A binder for the ACT domain-containing protein ACR from malvids has to cover greasy side chains spread across a helix and neighbouring strands, while accommodating a lysine, a histidine and stretches of polar backbone. The binder here is a nanobody.

Target sequence: MYAYFCCRVVIDNNACEDATVIQVDSVNKHGILLEVVQVLTDMNLTITKAYISFDGGWFMVVYNVVDNDGNKIRDKEVMDYIQSES

Starting nanobody: QVQLQESGGGLVQPGGSLRLSCAASGLTDSILLEGWFRQAPGKEREFVAMIILMINVPDYADSVKGRFTISRDNGKNTVYLQMDSLKPEDTAVYYCAALDDDDESDDYDDLFNSWGQGTQVTVSS

Computed backbone of the complex, before any changes:
Amino acid sequence: MYAYFCCRVVIDNNACEDATVIQVDSVNKHGILLEVVQVLTDMNLTITKAYISFDGGWFMVVYNVVDNDGNKIRDKEVMDYIQSES
Amino acid sequence: QVQLQESGGGLVQPGGSLRLSCAASGLTDSILLEGWFRQAPGKEREFVAMIILMINVPDYADSVKGRFTISRDNGKNTVYLQMDSLKPEDTAVYYCAALDDDDESDDYDDLFNSWGQGTQVTVSS
């Protein structure tokens, strides 16, 4: 097993009352900020808040995300796509 | 290479306002993230605010939420920090920082890979 620590994506609909929380951990700060954001915007999702931290070569970004109506992401196919493309 | 230049610092009374500017020049179309940090004498540099430029989403340190606003001027490659309700505790040198995606010298030890020279903000009677 090699390089499977490049990106880890966790989607949580229970952490925030009015948004889906997406946590991304990676050694690739450019990928987290560019590629993940592009996937979310291509799916017509809106990032309303972001938190970025760094610890010893690992970057963590937590995104609060809503759909076009301002609601949490409930469509499993959308969530699976976000996780697979990240 | 991206180059950053801060401006707008100065002396202001408590309760006053200042607007800092961070002008980016050079190869600016690959900047992913811009932010502001500050450092008071004898203290560690601390995060103030940042903005993810692609989506115009900001984040703030708790100590400045509701008082400071980070924003971007479309077409000018300039990020602003509007500082309202200033307190003596806000006295520091303020640094603009950026994450440039096109920096081959990035060592990945820090989130930001480009820094300005700093601008002094002094809040005092």

All structures and binding effects described here are computed predictions, and none comes from an experiment. Residues are numbered sequentially along each chain, without an antibody numbering scheme. Each mutant is built from and compared with the reference, the best design so far, which is initially the starting nanobody.

Changing D to N at both positions 59 and 100 is predicted to impair binding severely. In the reference, D59 of CDR2 rests against target Y51, and D100 of CDR3 grazes target H30. The mutant loses two negative charges and cannot be placed reliably on the target, but neither change can be blamed individually.

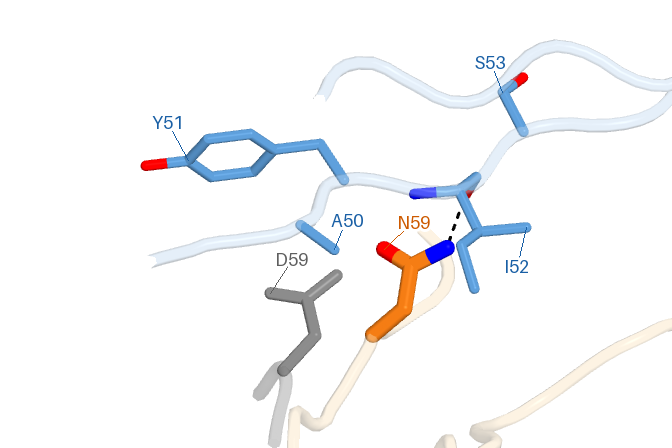
D to N at position 59 near target A50, Y51, I52 and S53, with the old side chain gray, the new one orange and the target blue. Here and below, any dashes link polar atoms that lie close in one sampled model; the text follows the consensus of the predictions, so the two can differ.

With D to N at position 101 in CDR3, predicted binding is essentially unchanged. Both side chains touch target H30 and hydrogen-bond to it, so the charge seems dispensable here. The reference keeps D101.

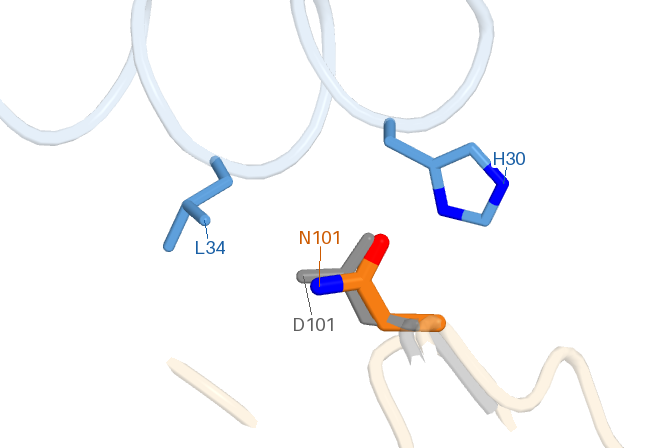
D to N at position 101, with target H30 and L34.

Replacing I with N at position 52 in CDR2 is predicted to impair binding greatly. The binder's isoleucine lies against the target's own I52, and with asparagine no dependable complex emerges. An amide is probably a poor partner for this nonpolar surface.

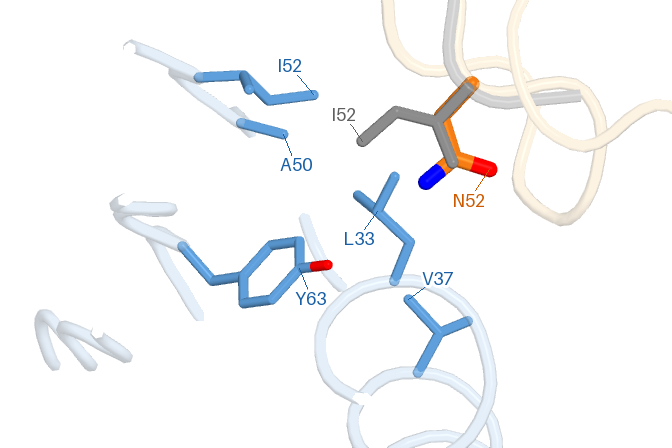
I to N at position 52, with target L33, V37, A50, I52 and Y63.

I to F at position 52 is predicted to improve binding. The ring keeps the contact with target I52 and also reaches target L33, A50 and Y51. Nearby, binder M54 gains target L34, while binder L33, I55 and V57 each lose a contact. A larger hydrophobe spanning helix and strand appears to outweigh those losses, and this mutant becomes the reference.

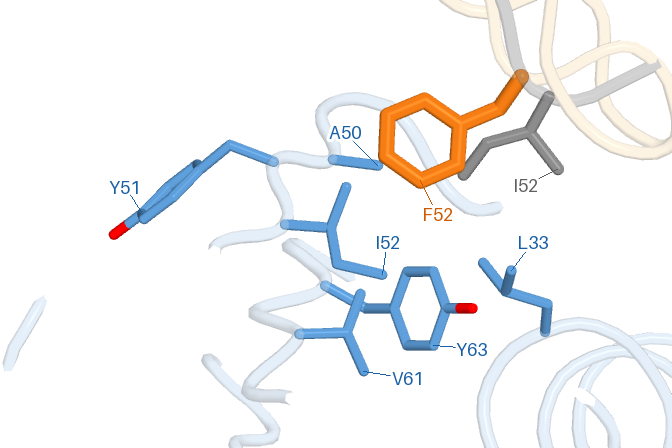
I to F at position 52, with target L33, A50, Y51, I52, V61 and Y63.

A mutant combining D to Y at position 101 with S to D at position 105, both in CDR3, is predicted to impair binding. Y101 still touches target H30, but the hydrogen bond is gone, and residue 105 has no lasting contact in either form. Binder F52 also shifts from target A50, Y51 and I52 toward V37 and Y63. Either disturbance could matter, and the two changes cannot be separated.

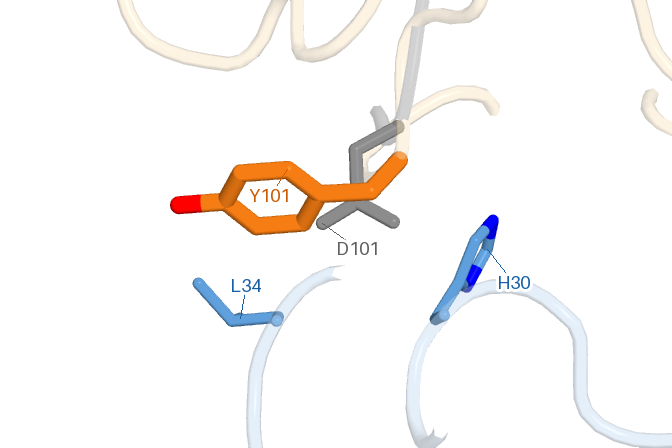
D to Y at position 101, with target H30 and L34.

Pairing F to Y at position 52 with D to E at position 109 in CDR3 is expected to impair binding heavily. The phenylalanine was nestled between helix and strand, whereas D109 only brushed target F54. The mutant has no convincing bound arrangement. Burying a hydroxyl in a greasy patch is a plausible cause, though E109 may contribute.

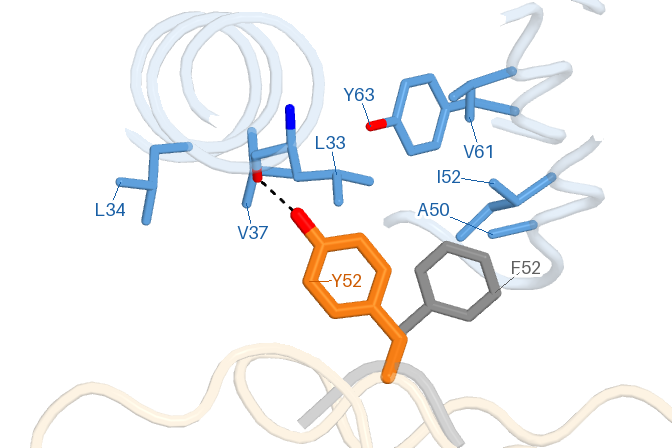
F to Y at position 52, with target L33, L34, V37, A50, I52, V61 and Y63.

D to E at position 59 is predicted to impair binding. Glutamate keeps the contact with target Y51 and adds a hydrogen bond to the backbone of target I52. However, binder F52 again leaves target A50 and Y51 for V37 and Y63, suggesting that the longer side chain gains its bond at the expense of the ring's fit.

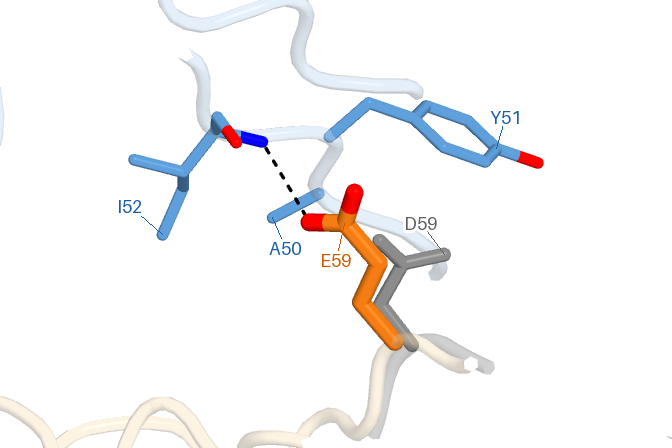
D to E at position 59, with target A50, Y51 and I52.

Changing D to I at position 106 in CDR3 also impairs predicted binding. A salt bridge to target K29 gives way to a nonpolar contact with target F54, and binder Y108 moves from target K29 and H30 to G57. The new packing apparently cannot replace the charge pair and the loop position it may support.

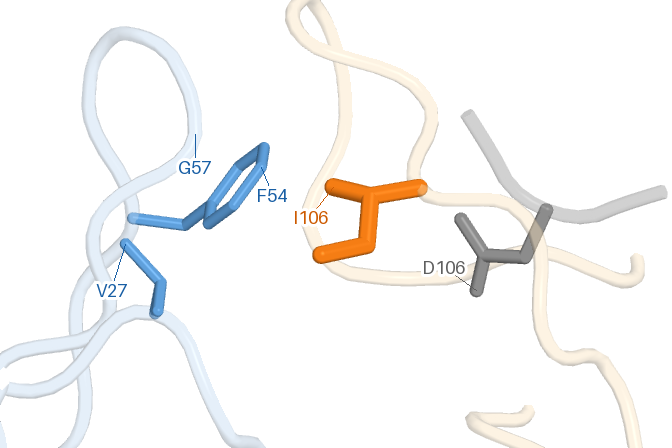
D to I at position 106, with the old binder laid onto the new pose, near target V27, F54 and G57.

For L to M at position 33 in CDR1, the prediction is badly impaired binding. The leucine sits against target L33, while the methionine mutant finds no well-defined placement. Both residues are hydrophobic, so leucine's branched shape may matter, although that contact alone hardly explains so large a loss.

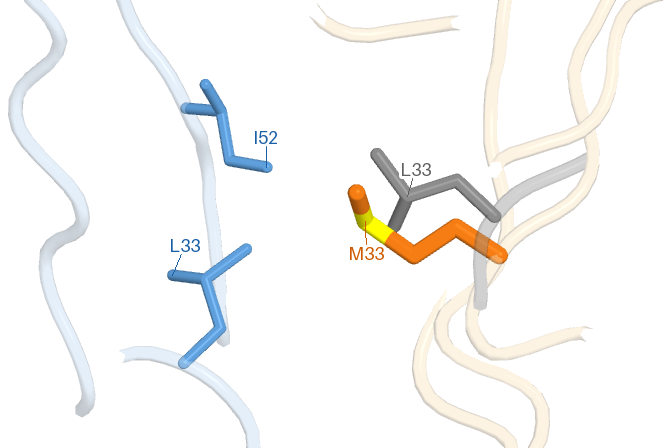
L to M at position 33, with target L33 and I52.

Shortening L to V at position 53 in CDR2 is predicted to improve binding. Neither side chain holds a contact with the target, but the adjacent binder F52 gains target Y63. The effect is presumably indirect, perhaps through the shape of the loop. V53 joins F52 in the reference.

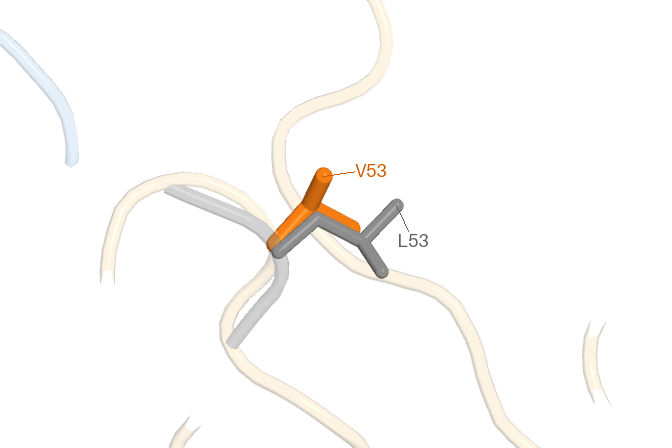
L to V at position 53, with no target residue close enough to draw.

Y to F at position 108 in CDR3 leaves predicted binding about level. The tyrosine touches target H30, whereas the phenylalanine merely skims target F54, and binder V57 loses target A50. The hydroxyl seems to add little in this setting, and the reference retains Y108.

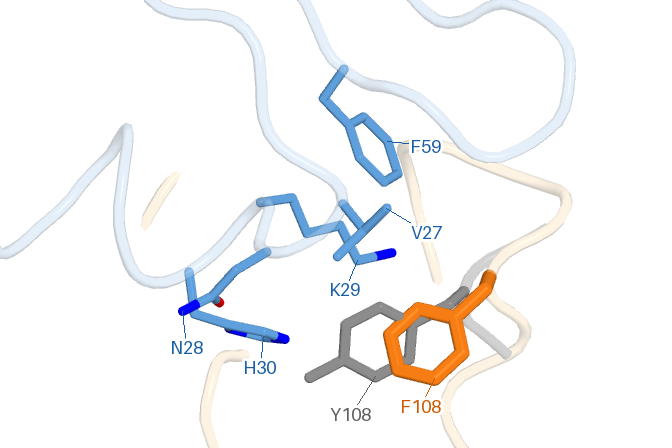
Y to F at position 108, with target V27, N28, K29, H30 and F59.

Together, L to H at position 32 and L to R at position 33 are predicted to impair binding drastically. Both CDR1 leucines lean on target L33, and without them no trustworthy complex forms in the model. Polar groups likely suit this hydrophobic spot poorly, and arginine also brings positive charge toward the region of target K29.

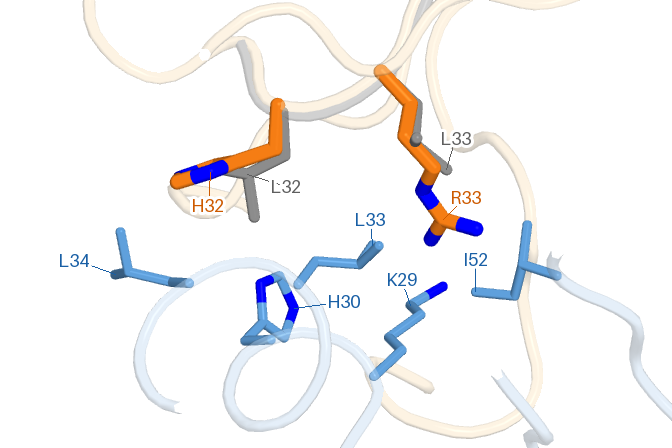
L to H at position 32 and L to R at position 33, laid onto the earlier design's pose, with target K29, H30, L33, L34 and I52.

D to Y at position 59 sharply impairs predicted binding. In this reference the aspartate only grazes target A50 and Y51, while tyrosine makes fuller contact with Y51. The contacts do not explain the loss, but together with the glutamate result it suggests little tolerance for larger side chains here.

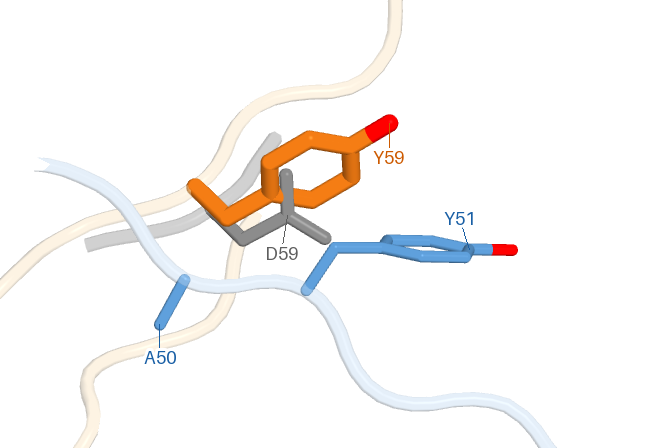
D to Y at position 59, with target A50 and Y51.

Combining D to N at position 59 with D to R at position 109 has little net effect on predicted binding. N59 hydrogen-bonds to the backbone of target A50, and R109, like the aspartate, only brushes target F54. CDR1 gains contacts, while binder D110 loses its backbone hydrogen bond to target K29. The reference stands. Since N59 is tolerated here, suspicion for its earlier failure moves toward N100, although the backgrounds differ.

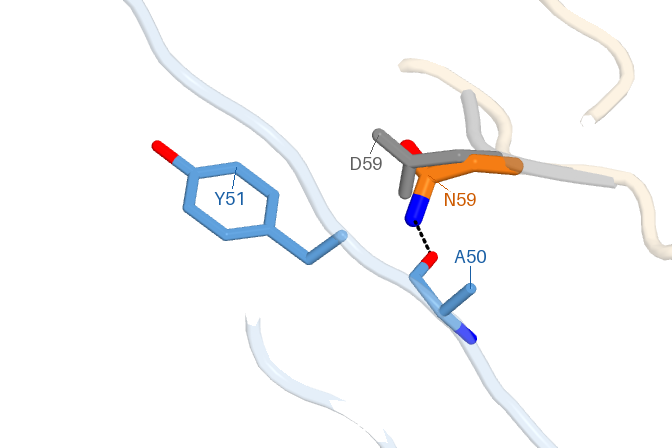
D to N at position 59, with target A50 and Y51.

M to Q at position 54 in CDR2, together with F to Y at position 112 in CDR3, is predicted to improve binding greatly. Glutamine keeps methionine's contact with target L34, and neither aromatic at 112 engages the target steadily. Elsewhere, binder L32 gains target K29, binder L33 gains target I52 and binder I55 gains target V37, while binder M50, F52 and V57 each lose a contact. The interface may be settling into a better fit, but neither change can be credited alone. Both enter the reference.

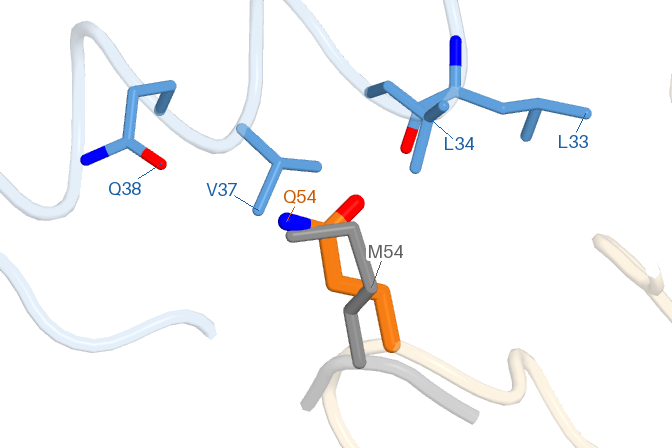
M to Q at position 54, with target L33, L34, V37 and Q38.

Enlarging V to L at position 57 in CDR2 is predicted to impair binding. Valine touches target K49, and leucine adds T48 and A50, but binder D103 loses its salt bridge to target K29. The extra bulk may nudge the nanobody enough to cost that charge pair, so V57 stays.

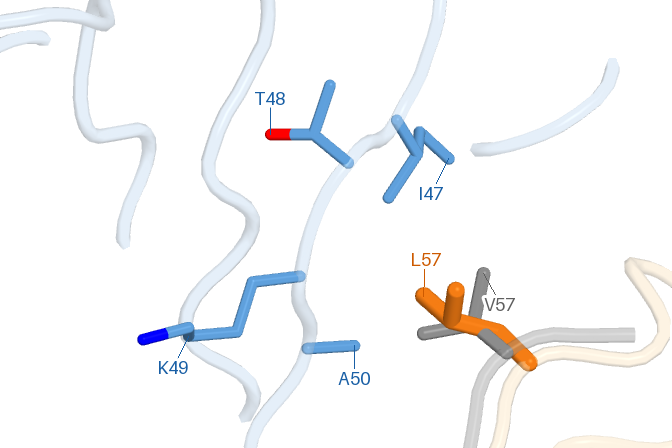
V to L at position 57, with target I47, T48, K49 and A50.

The best design overall carries F52, V53, Q54 and Y112. It is predicted to bind far better than the starting nanobody, with a confidently modelled interface.

Best design: QVQLQESGGGLVQPGGSLRLSCAASGLTDSILLEGWFRQAPGKEREFVAMIFVQINVPDYADSVKGRFTISRDNGKNTVYLQMDSLKPEDTAVYYCAALDDDDESDDYDDLYNSWGQGTQVTVSS

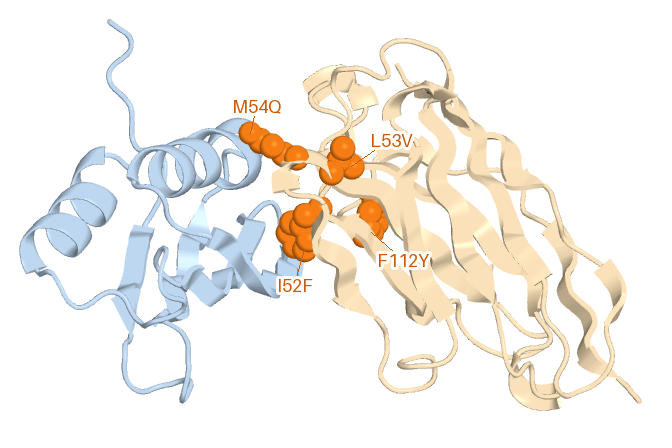
The whole final complex, with the target pale blue, the binder pale orange and side chains that differ from the start as orange spheres.

For this target, the predictions favor a hydrophobic centre with an acidic loop beside it. Binder F52 spans target L33, A50, Y51 and I52, supported by leucines at binder positions 32 and 33, while binder I55 covers target V37 and I47, and binder L111 covers target I52, F54 and F59. In CDR3, aspartates at 103 and 106 pair with target K29, and position 101 appears to need a small hydrogen-bonding partner for target H30, either D or N. The models also favor valine at 53 and 57, and Q54 with Y112 as a pair. They argue against polar groups at 52, replacing the CDR1 leucines, enlarging 57 or 59, and trading a salt bridge to target K29 for extra nonpolar contact.